An arginine on a strand of the target, with another arginine beside it and a lysine two places before it, lay at the heart of this binding site. The target was a LysR family transcriptional regulator from Bacillota, possibly a single domain of it, and the binder was a 67-residue minibinder.

Target sequence: MDFSSLRALCVVIDCGSISKAARKLFVSQPSLSVKIRDLESHFQTTLLERTNKGIRPTEAGLMVYQHAQKMLSLEESIERKLDKTKSQEQQLTVGTSTTLGDYALPCTVYNFQEKYPHYKILLEITDSEQVINMVLDQRVELGLIEGPISAEMREKLRQEGIKTRRVATSELIVVVPYNEYWQNIDSISMEKEFTSLPLVIRKKGSGIRTTLEMALHKYGLSLDHLNVVLELNTTNAMVAAVEANKGVTLLPEMAIRKELHYKTLKKITIENVTLRHHFTTLYYPGKSEKEVHSIFLNFLHSRERGFC

Starting binder: MSEKEKQFRKRMFKIFKYDLEDQVDSLIDSVLNGDGDMSFEEFIEQLEKIVRETIEDFKELVEYEPQ

Computed backbone of the complex, before any changes:
Amino acid sequence: MDFSSLRALCVVIDCGSISKAARKLFVSQPSLSVKIRDLESHFQTTLLERTNKGIRPTEAGLMVYQHAQKMLSLEESIERKLDKTKSQEQQLTVGTSTTLGDYALPCTVYNFQEKYPHYKILLEITDSEQVINMVLDQRVELGLIEGPISAEMREKLRQEGIKTRRVATSELIVVVPYNEYWQNIDSISMEKEFTSLPLVIRKKGSGIRTTLEMALHKYGLSLDHLNVVLELNTTNAMVAAVEANKGVTLLPEMAIRKELHYKTLKKITIENVTLRHHFTTLYYPGKSEKEVHSIFLNFLHSRERGFC
Amino acid sequence: MSEKEKQFRKRMFKIFKYDLEDQVDSLIDSVLNGDGDMSFEEFIEQLEKIVRETIEDFKELVEYEPQ
């Protein structure tokens, strides 16, 4: 068993096809198949199975895949730490959820690099669930998420030696189209009005969705009690749907400042309800091998961070 | 009370303990390893904020988590 065989397995699973994986790895398909068979012989079990839709992992294959991703990330970390180029020593990749990544951190990164012009911060923007996985897999050294963290996930982060720190708190607001119907409505009731509105929501894994679910639970409600009409993957898609009068949604105000200014969208509130939306830094404690890690972590939690 | 309820309470108290420790340790580390810019008044304000926020998070967690 070696890292080359583990990488081969991961690429085959990601592609769903041995031929596509062979192209990506710049090897022949027979050579790739040998690597997979050698790995299966090592573990004394099959790791892949052929289906009508292509290649997928077996139960054992999925378990090996998940652990192999961590092992390959650690191998990559070794290569980065041994890379003595000035650029690599002074560069940090930060995993971030979409709200901070799109609407707050670009200004923070600018301010940081203005103060420390020899450092470079790279943002990898995805949803909160994927950021958590990136930190757990050591694909990034620092993560920023939004929304609540379950007790189970808090326990897992602790077992892996990952600490959390609140970086900010905001609120979700109800976002409606700016039109004659809504222009004179500033608030609505939870049970009589909000539950019947055509609601556009995010996919599972979004911190915005999780904040909504937690808030509903306080009122004995779930998404099943709401009139969900669309499930969309991006803030831009949600904004477009609401602007087209296809529903209403929930967003942090920072995500729609332009739409509020140009009066294409309007914010309203839910009577006696505050939807608190938390932002949290995930990090490994202790002295980092990269100076930029500690400096940026401290900057992010300082008064100088300068969200947009 | 039931053994199941006792285990749930212990679980929730452990999470609270670790969350509070992490926030306080982070604040203290930034003060001790920083430039010394933080006044005692600022430190007290930040500590009060951490405790308040951690209590709020704990209330939400206990209410939301299944028993």

That arginine was R165. The binder's first helix ran along its strand, K163 to R166, and along a target helix bearing A151, R154, E155 and R158. The second helix reached target R166, R276 and R303, as well as M214, H217 and K218. Nothing was measured at the bench: every structure was computed, and every effect was judged from the predicted interface. Each trial was compared with the parent sequence, the best design up to that point.

Trial 1 made R11V in the binder's first helix, which was predicted to weaken binding. R11 had rested against target E155 and formed a salt bridge with it. Valine has neither the reach nor the charge for this and is a poorer helix former, any of which might have mattered. The variant could not be placed reliably on the target and was dropped.

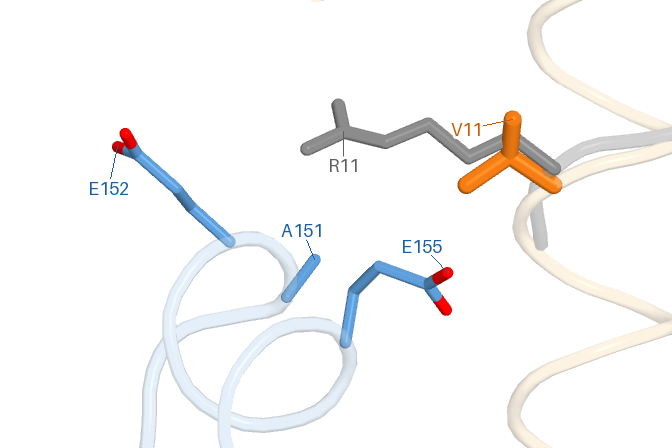
R11V near target A151, E152 and E155, with the old side chain in gray, the new one in orange and target residues in blue. Only one of the repeated predictions is pictured each time, with dashes for its possible hydrogen bonds; a bond that most other predictions lack is treated as absent in the text.

Trial 2 combined D19N and S30T, both in the first helix, and the pair was expected to help. D19 had formed a salt bridge with target R154, whereas N19 lay against that arginine and hydrogen-bonded to it. S30 had only grazed target N298, while T30 made a hydrogen bond to R165. Elsewhere, binder I15 met R154 and binder D22 bonded to the backbone of T164, although binder E56 lost its salt bridge with R276 and binder K17 came close to the like charge of R158. The added hydrogen bonds may have outweighed these costs, but neither mutation could be credited alone. Both entered the parent sequence.

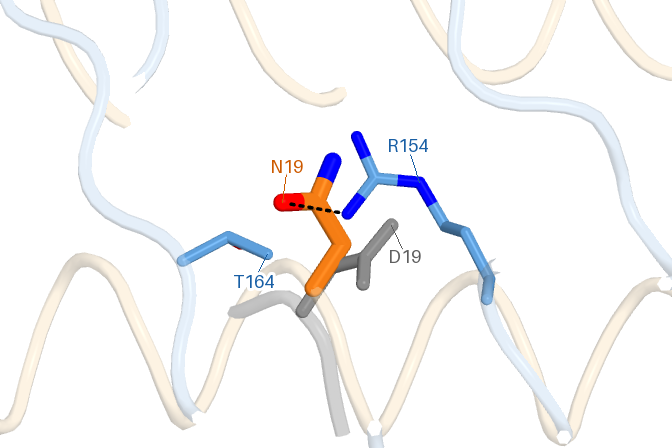
D19N with target R154 and T164.

In trial 3, D22V, E60N and Y64Q together were computed to be strongly unfavorable. In the parent, D22 had touched target K163 and hydrogen-bonded to T164, including its backbone. On the second helix, E60 had leaned on target M214, and Y64 on both M214 and H217. Valine cannot make those hydrogen bonds and glutamine lacks tyrosine's broad ring, so anchors on both helices may have gone at once. No dependable binding mode emerged, and the parent was kept.

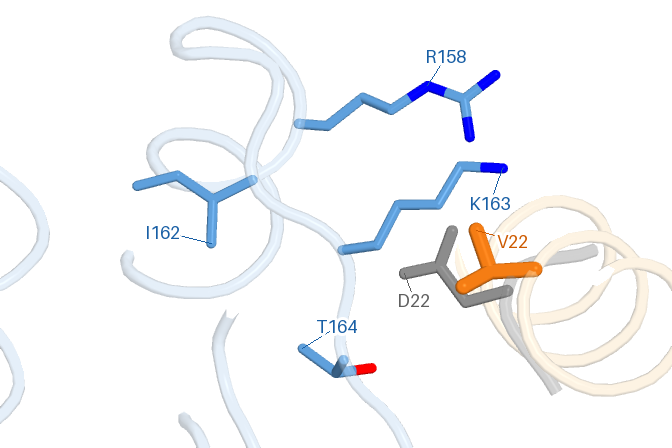
D22V, laid onto the earlier design's pose, with target R158, K163 and T164.

Trial 4 introduced D57P and E63D into the second helix, with a large predicted loss of affinity. D57 had formed a salt bridge with target R166, and E63 had lain against K218. Proline removes the charge and, lacking a backbone NH, tends to break a helix. That made it the likelier culprit, though the variant's placement was too uncertain to show what happened. The pair was discarded.

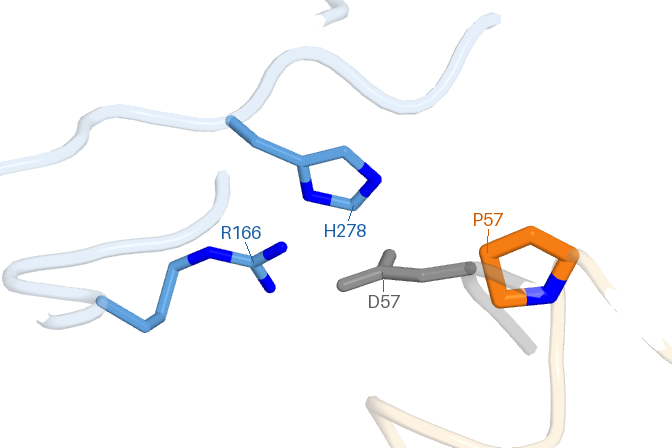
D57P, laid onto the earlier design's pose, with target R166 and H278.

Y18D, Q23L and Y64W made up trial 5 and were expected to hurt badly. Binder Y18 had rested on target R158, Q23 had hydrogen-bonded to the backbone of T164 and R166 while touching R165, and Y64 had covered M214 and H217. Aspartate gave up a ring, leucine gave up side-chain hydrogen bonding, and tryptophan needed more room. With no trustworthy model of the complex, the blame could not be divided, and none was retained.

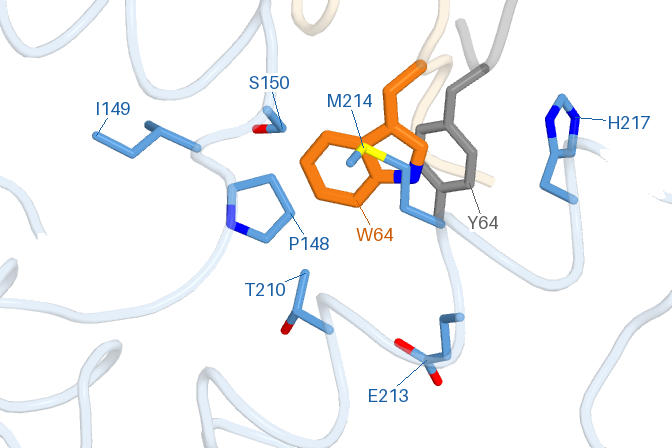
Y64W with nearby target residues, including E213, M214 and H217.

Trial 6 tested Y18W alone, and it was predicted to strengthen binding. Where the tyrosine had contacted target R158, the tryptophan spanned both E155 and R158, while binder I15 lost contact with E155. A larger ring can cover more of the aliphatic stems of these long side chains and interacts well with arginine's positive charge, which probably explained the gain. W18 joined the parent sequence.

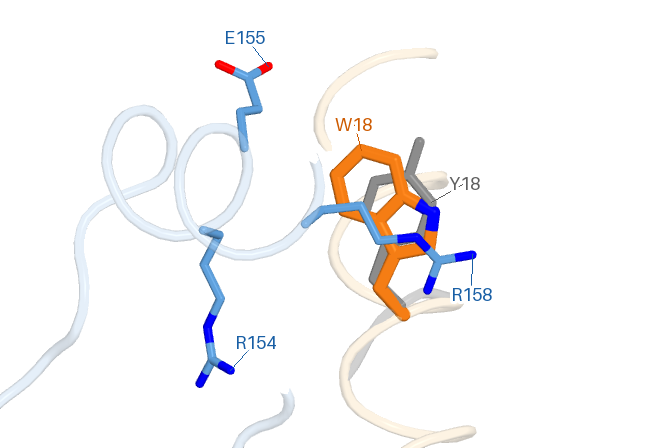
Y18W with target R154, E155 and R158.

Trial 7 paired S26G with E63D and was expected to enhance affinity greatly. Binder S26 had sat against target R165, whereas G26 hydrogen-bonded to it through the backbone. Glycine usually costs helix stability, but here removing the side chain may have let the first helix come closer to the arginine. On the second helix, D63 kept the backbone hydrogen bond to target H217 that E63 had made but no longer touched K218. Both mutations were carried forward.

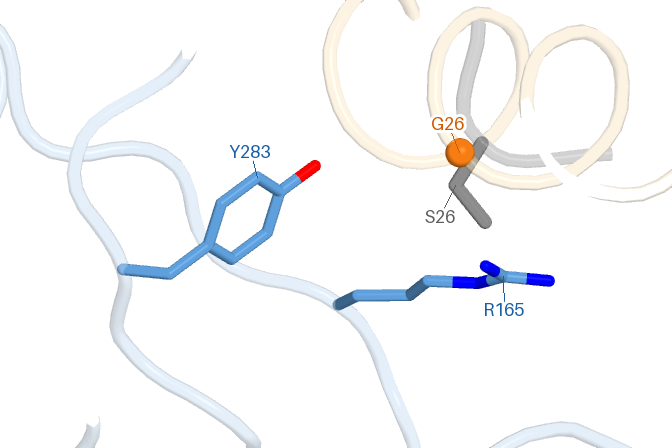
S26G with target R165 and Y283.

E56I, in trial 8, was computed to be about neutral. Binder E56 had only brushed target R276, and the isoleucine settled against it, while binder E60 lost a hydrogen bond to H278. The small gain and loss may have cancelled, and E56 stayed.

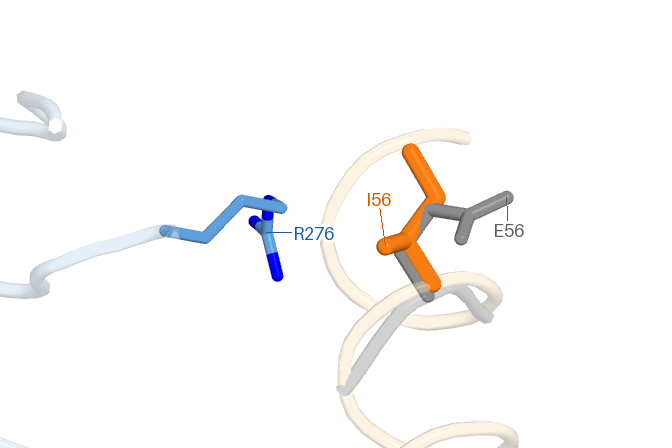
E56I with target R276.

Trial 9 restored glutamate with D63E, which left predicted binding essentially unchanged. The longer side chain touched target K218 again, and the backbone bond to H217 persisted. Because this reversal isolated position 63, it pointed to S26G as the source of the large gain in trial 7. The parent kept D63.

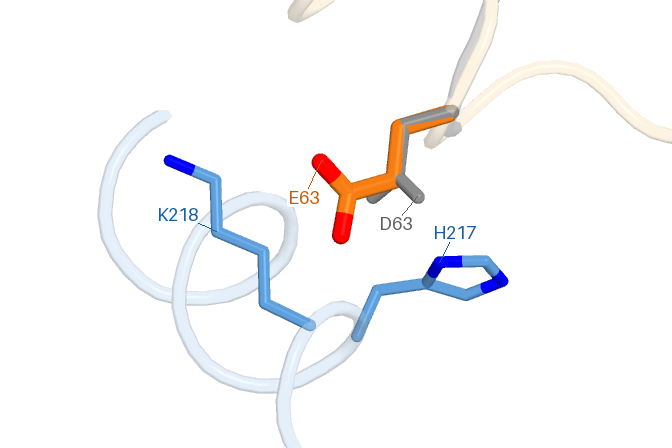
D63E with target H217 and K218.

Trial 10 made G26E, and binding was predicted to weaken sharply. The glutamate touched and hydrogen-bonded to target Y283, but the backbone bond to R165 disappeared. Binder D22 also lost its bond to the T164 backbone, and binder E21 its salt bridge with R158. New contact between binder E53 and R166, and relief of the K17 charge repulsion, did not compensate. Since glycine also outdid serine, a side chain here probably held the helix away from the strand, even when its charge suited the basic surroundings. G26 remained.

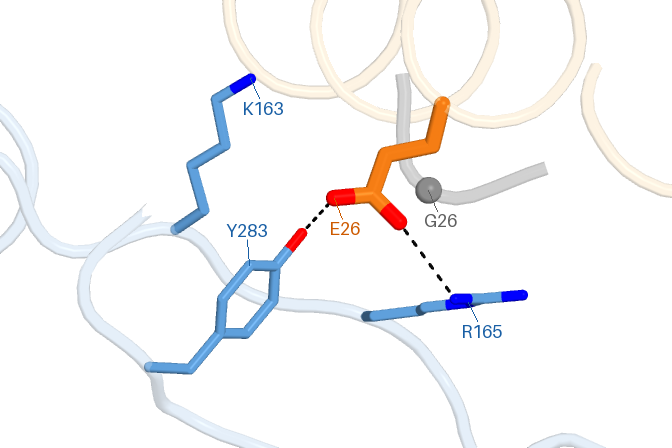
G26E with target K163, R165 and Y283.

In trial 11, the charge reversal E21K was expected to make little difference. Binder E21 had formed a salt bridge with target R158, and the lysine found no lasting partner. Meanwhile, binder E53 gained a salt bridge with R166, and K17 was no longer near R158. Either these changes offset the loss or the original bridge contributed little. The mutation was not adopted.

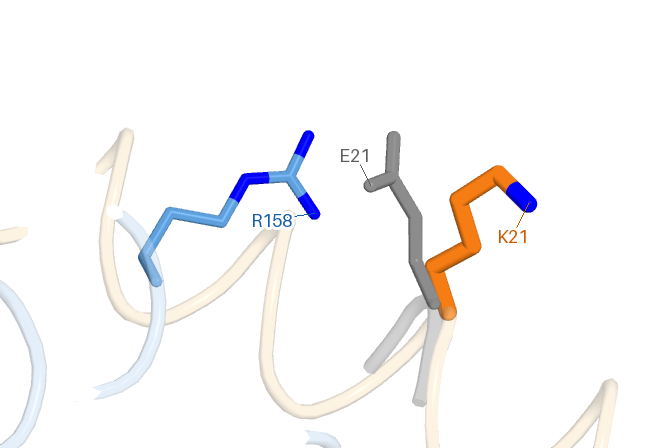
E21K with target R158.

Trial 12 combined R11L and D22E, which were expected to reduce affinity. L11 still touched target E155 but could not form the salt bridge. E22 kept the aspartate's contacts with K163 and the T164 backbone, adding salt bridges to R154 and R158 and another hydrogen bond to T164. The result agreed with R11V in suggesting that the charge at position 11 mattered, although a cost from the longer acid could not be excluded. The parent stood.

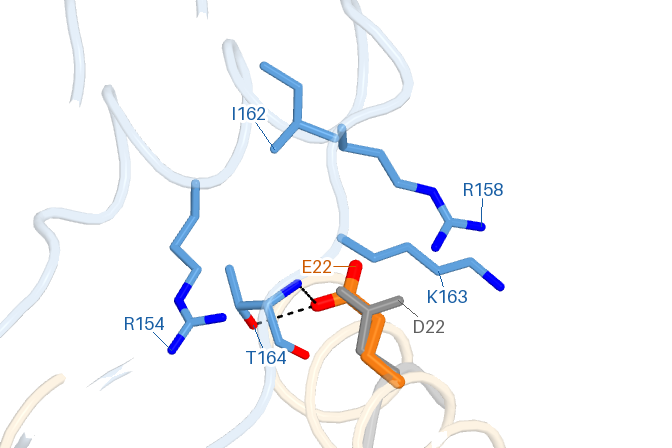
D22E with target R154, R158, K163 and T164.

Trial 13 grouped D22E with E42I and E65A, and the set was computed to be unfavorable. E22 again held K163 and T164 and bridged to R158. On the second helix, I42 touched target R303 without the salt bridge that E42 had made. In the binder's tail, E65 had rested on target A151 and hydrogen-bonded to its backbone, whereas alanine hardly reached it. Those polar losses could explain the result, but D22E had now appeared in both this setback and the previous one and was itself open to suspicion. All were set aside.

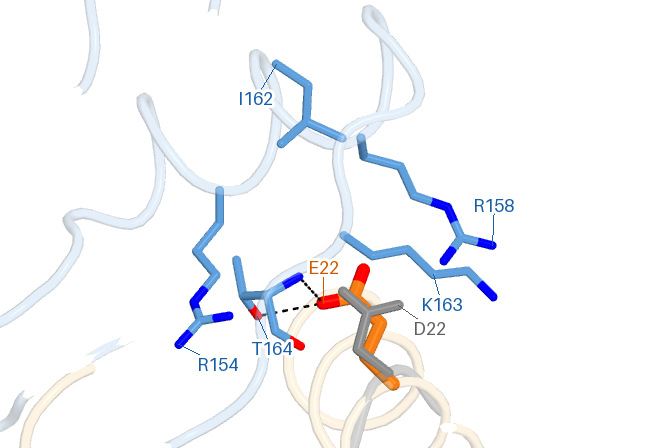
D22E with target R154, R158, K163 and T164.

Trial 14 brought together Q23N, D35P and L61Q, and they were predicted to strengthen binding. N23 kept contact with target R165 and the bond to the R166 backbone, losing the bond to T164. In the loop between the binder's helices, D35 had scarcely met target K115, whereas P35 nestled against F299, S302 and E304. A loop accommodates proline more readily than a helix does, and its ring offered a nonpolar surface. On the second helix, Q61 traded leucine's contact with A151 for a hydrogen bond to the backbone of target I149.

Elsewhere, binder R11 reached A151, W18 reached R154, and D22 gained a salt bridge with R154, while N19 lay less closely against R154 and E60 lost its bond to H278. No single mutation could claim the gain, and all three passed into the parent sequence.

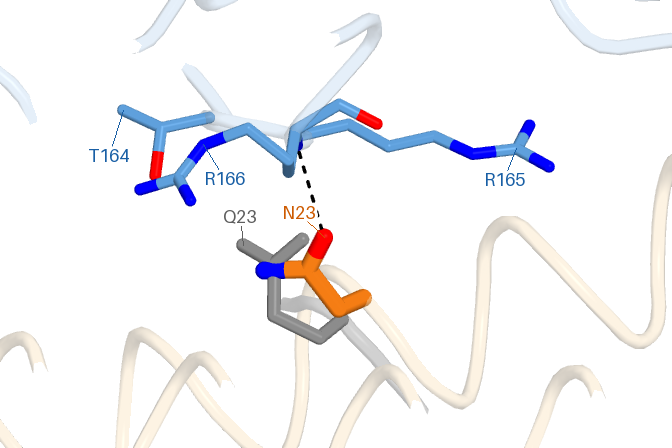
Q23N with target T164, R165 and R166.

D22R and G26P, in trial 15, were expected to hurt severely. Binder D22 had bridged to target R154 and R158 beside K163, so arginine would bring positive charge into an already positive cluster. Proline would add bulk where G26 had bonded to R165 and could distort the helix. Both explanations remained inferences, since no convincing complex was predicted, and the pair was rejected.

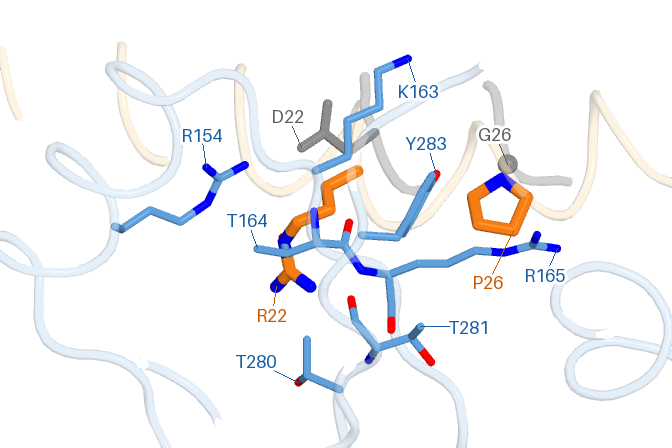
D22R and G26P, laid onto the earlier design's pose, with target residues including R154, K163, R165 and Y283.

Trial 16 made N23E, E60N and Y64E, which were computed to be highly unfavorable. Binder N23 had bonded to the backbone of target R166, E60 had formed a salt bridge with R276, and Y64 had lain across M214 and H217. The mutations removed an amide donor, a charge and an aromatic ring, and the variant had no well-defined position on the target. Every trial that replaced Y64 fared much worse, but always alongside other mutations, so its own importance stayed uncertain. The parent was retained.

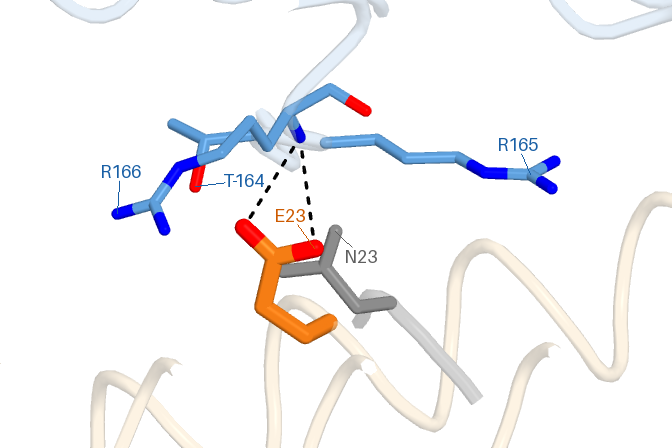
N23E with target T164, R165 and R166.

The best design was the one from trial 14, carrying Y18W, D19N, Q23N, S26G, S30T, D35P, L61Q and E63D. It had a confidently modelled interface and was predicted to bind far better than the starting binder.

Final binder: MSEKEKQFRKRMFKIFKWNLEDNVDGLIDTVLNGPGDMSFEEFIEQLEKIVRETIEDFKEQVDYEPQ

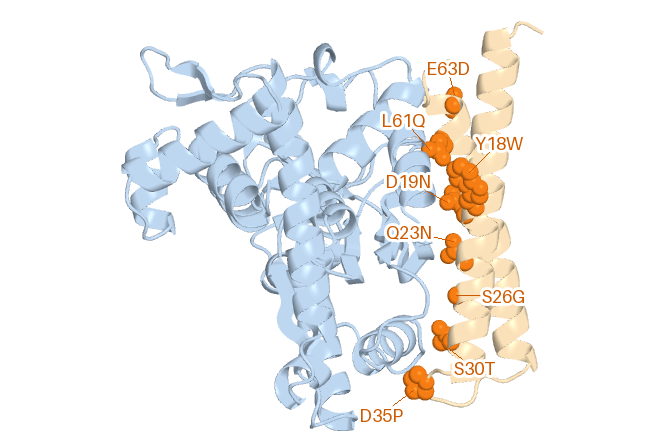
The final complex, with the target in pale blue, the binder in pale orange and the side chains that differ from the start as orange spheres.

The predictions favored a binder whose first helix lay close to the target's basic strand. The clearest preferences were glycine at binder position 26, with its backbone bonded to target R165, tryptophan at 18 across R154, E155 and R158, and arginine at 11 opposite E155. With less direct support, they favored aspartate at 22 beside R154, R158 and K163, acids at 42, 57 and 60 facing R303, R166 and R276, and tyrosine at 64 over M214 and H217. Neutral hydrogen-bonding side chains at 19, 23, 30 and 61, and a loop proline at 35 against F299, were favored as parts of combinations. Positions 21, 56 and 63 tolerated the substitutions tried.

The predictions argued most directly against bulk at position 26 and a short nonpolar residue at 11. Combined mutations also cautioned against proline within either helix, positive charge at 22, and stripping away several polar or aromatic contacts at once.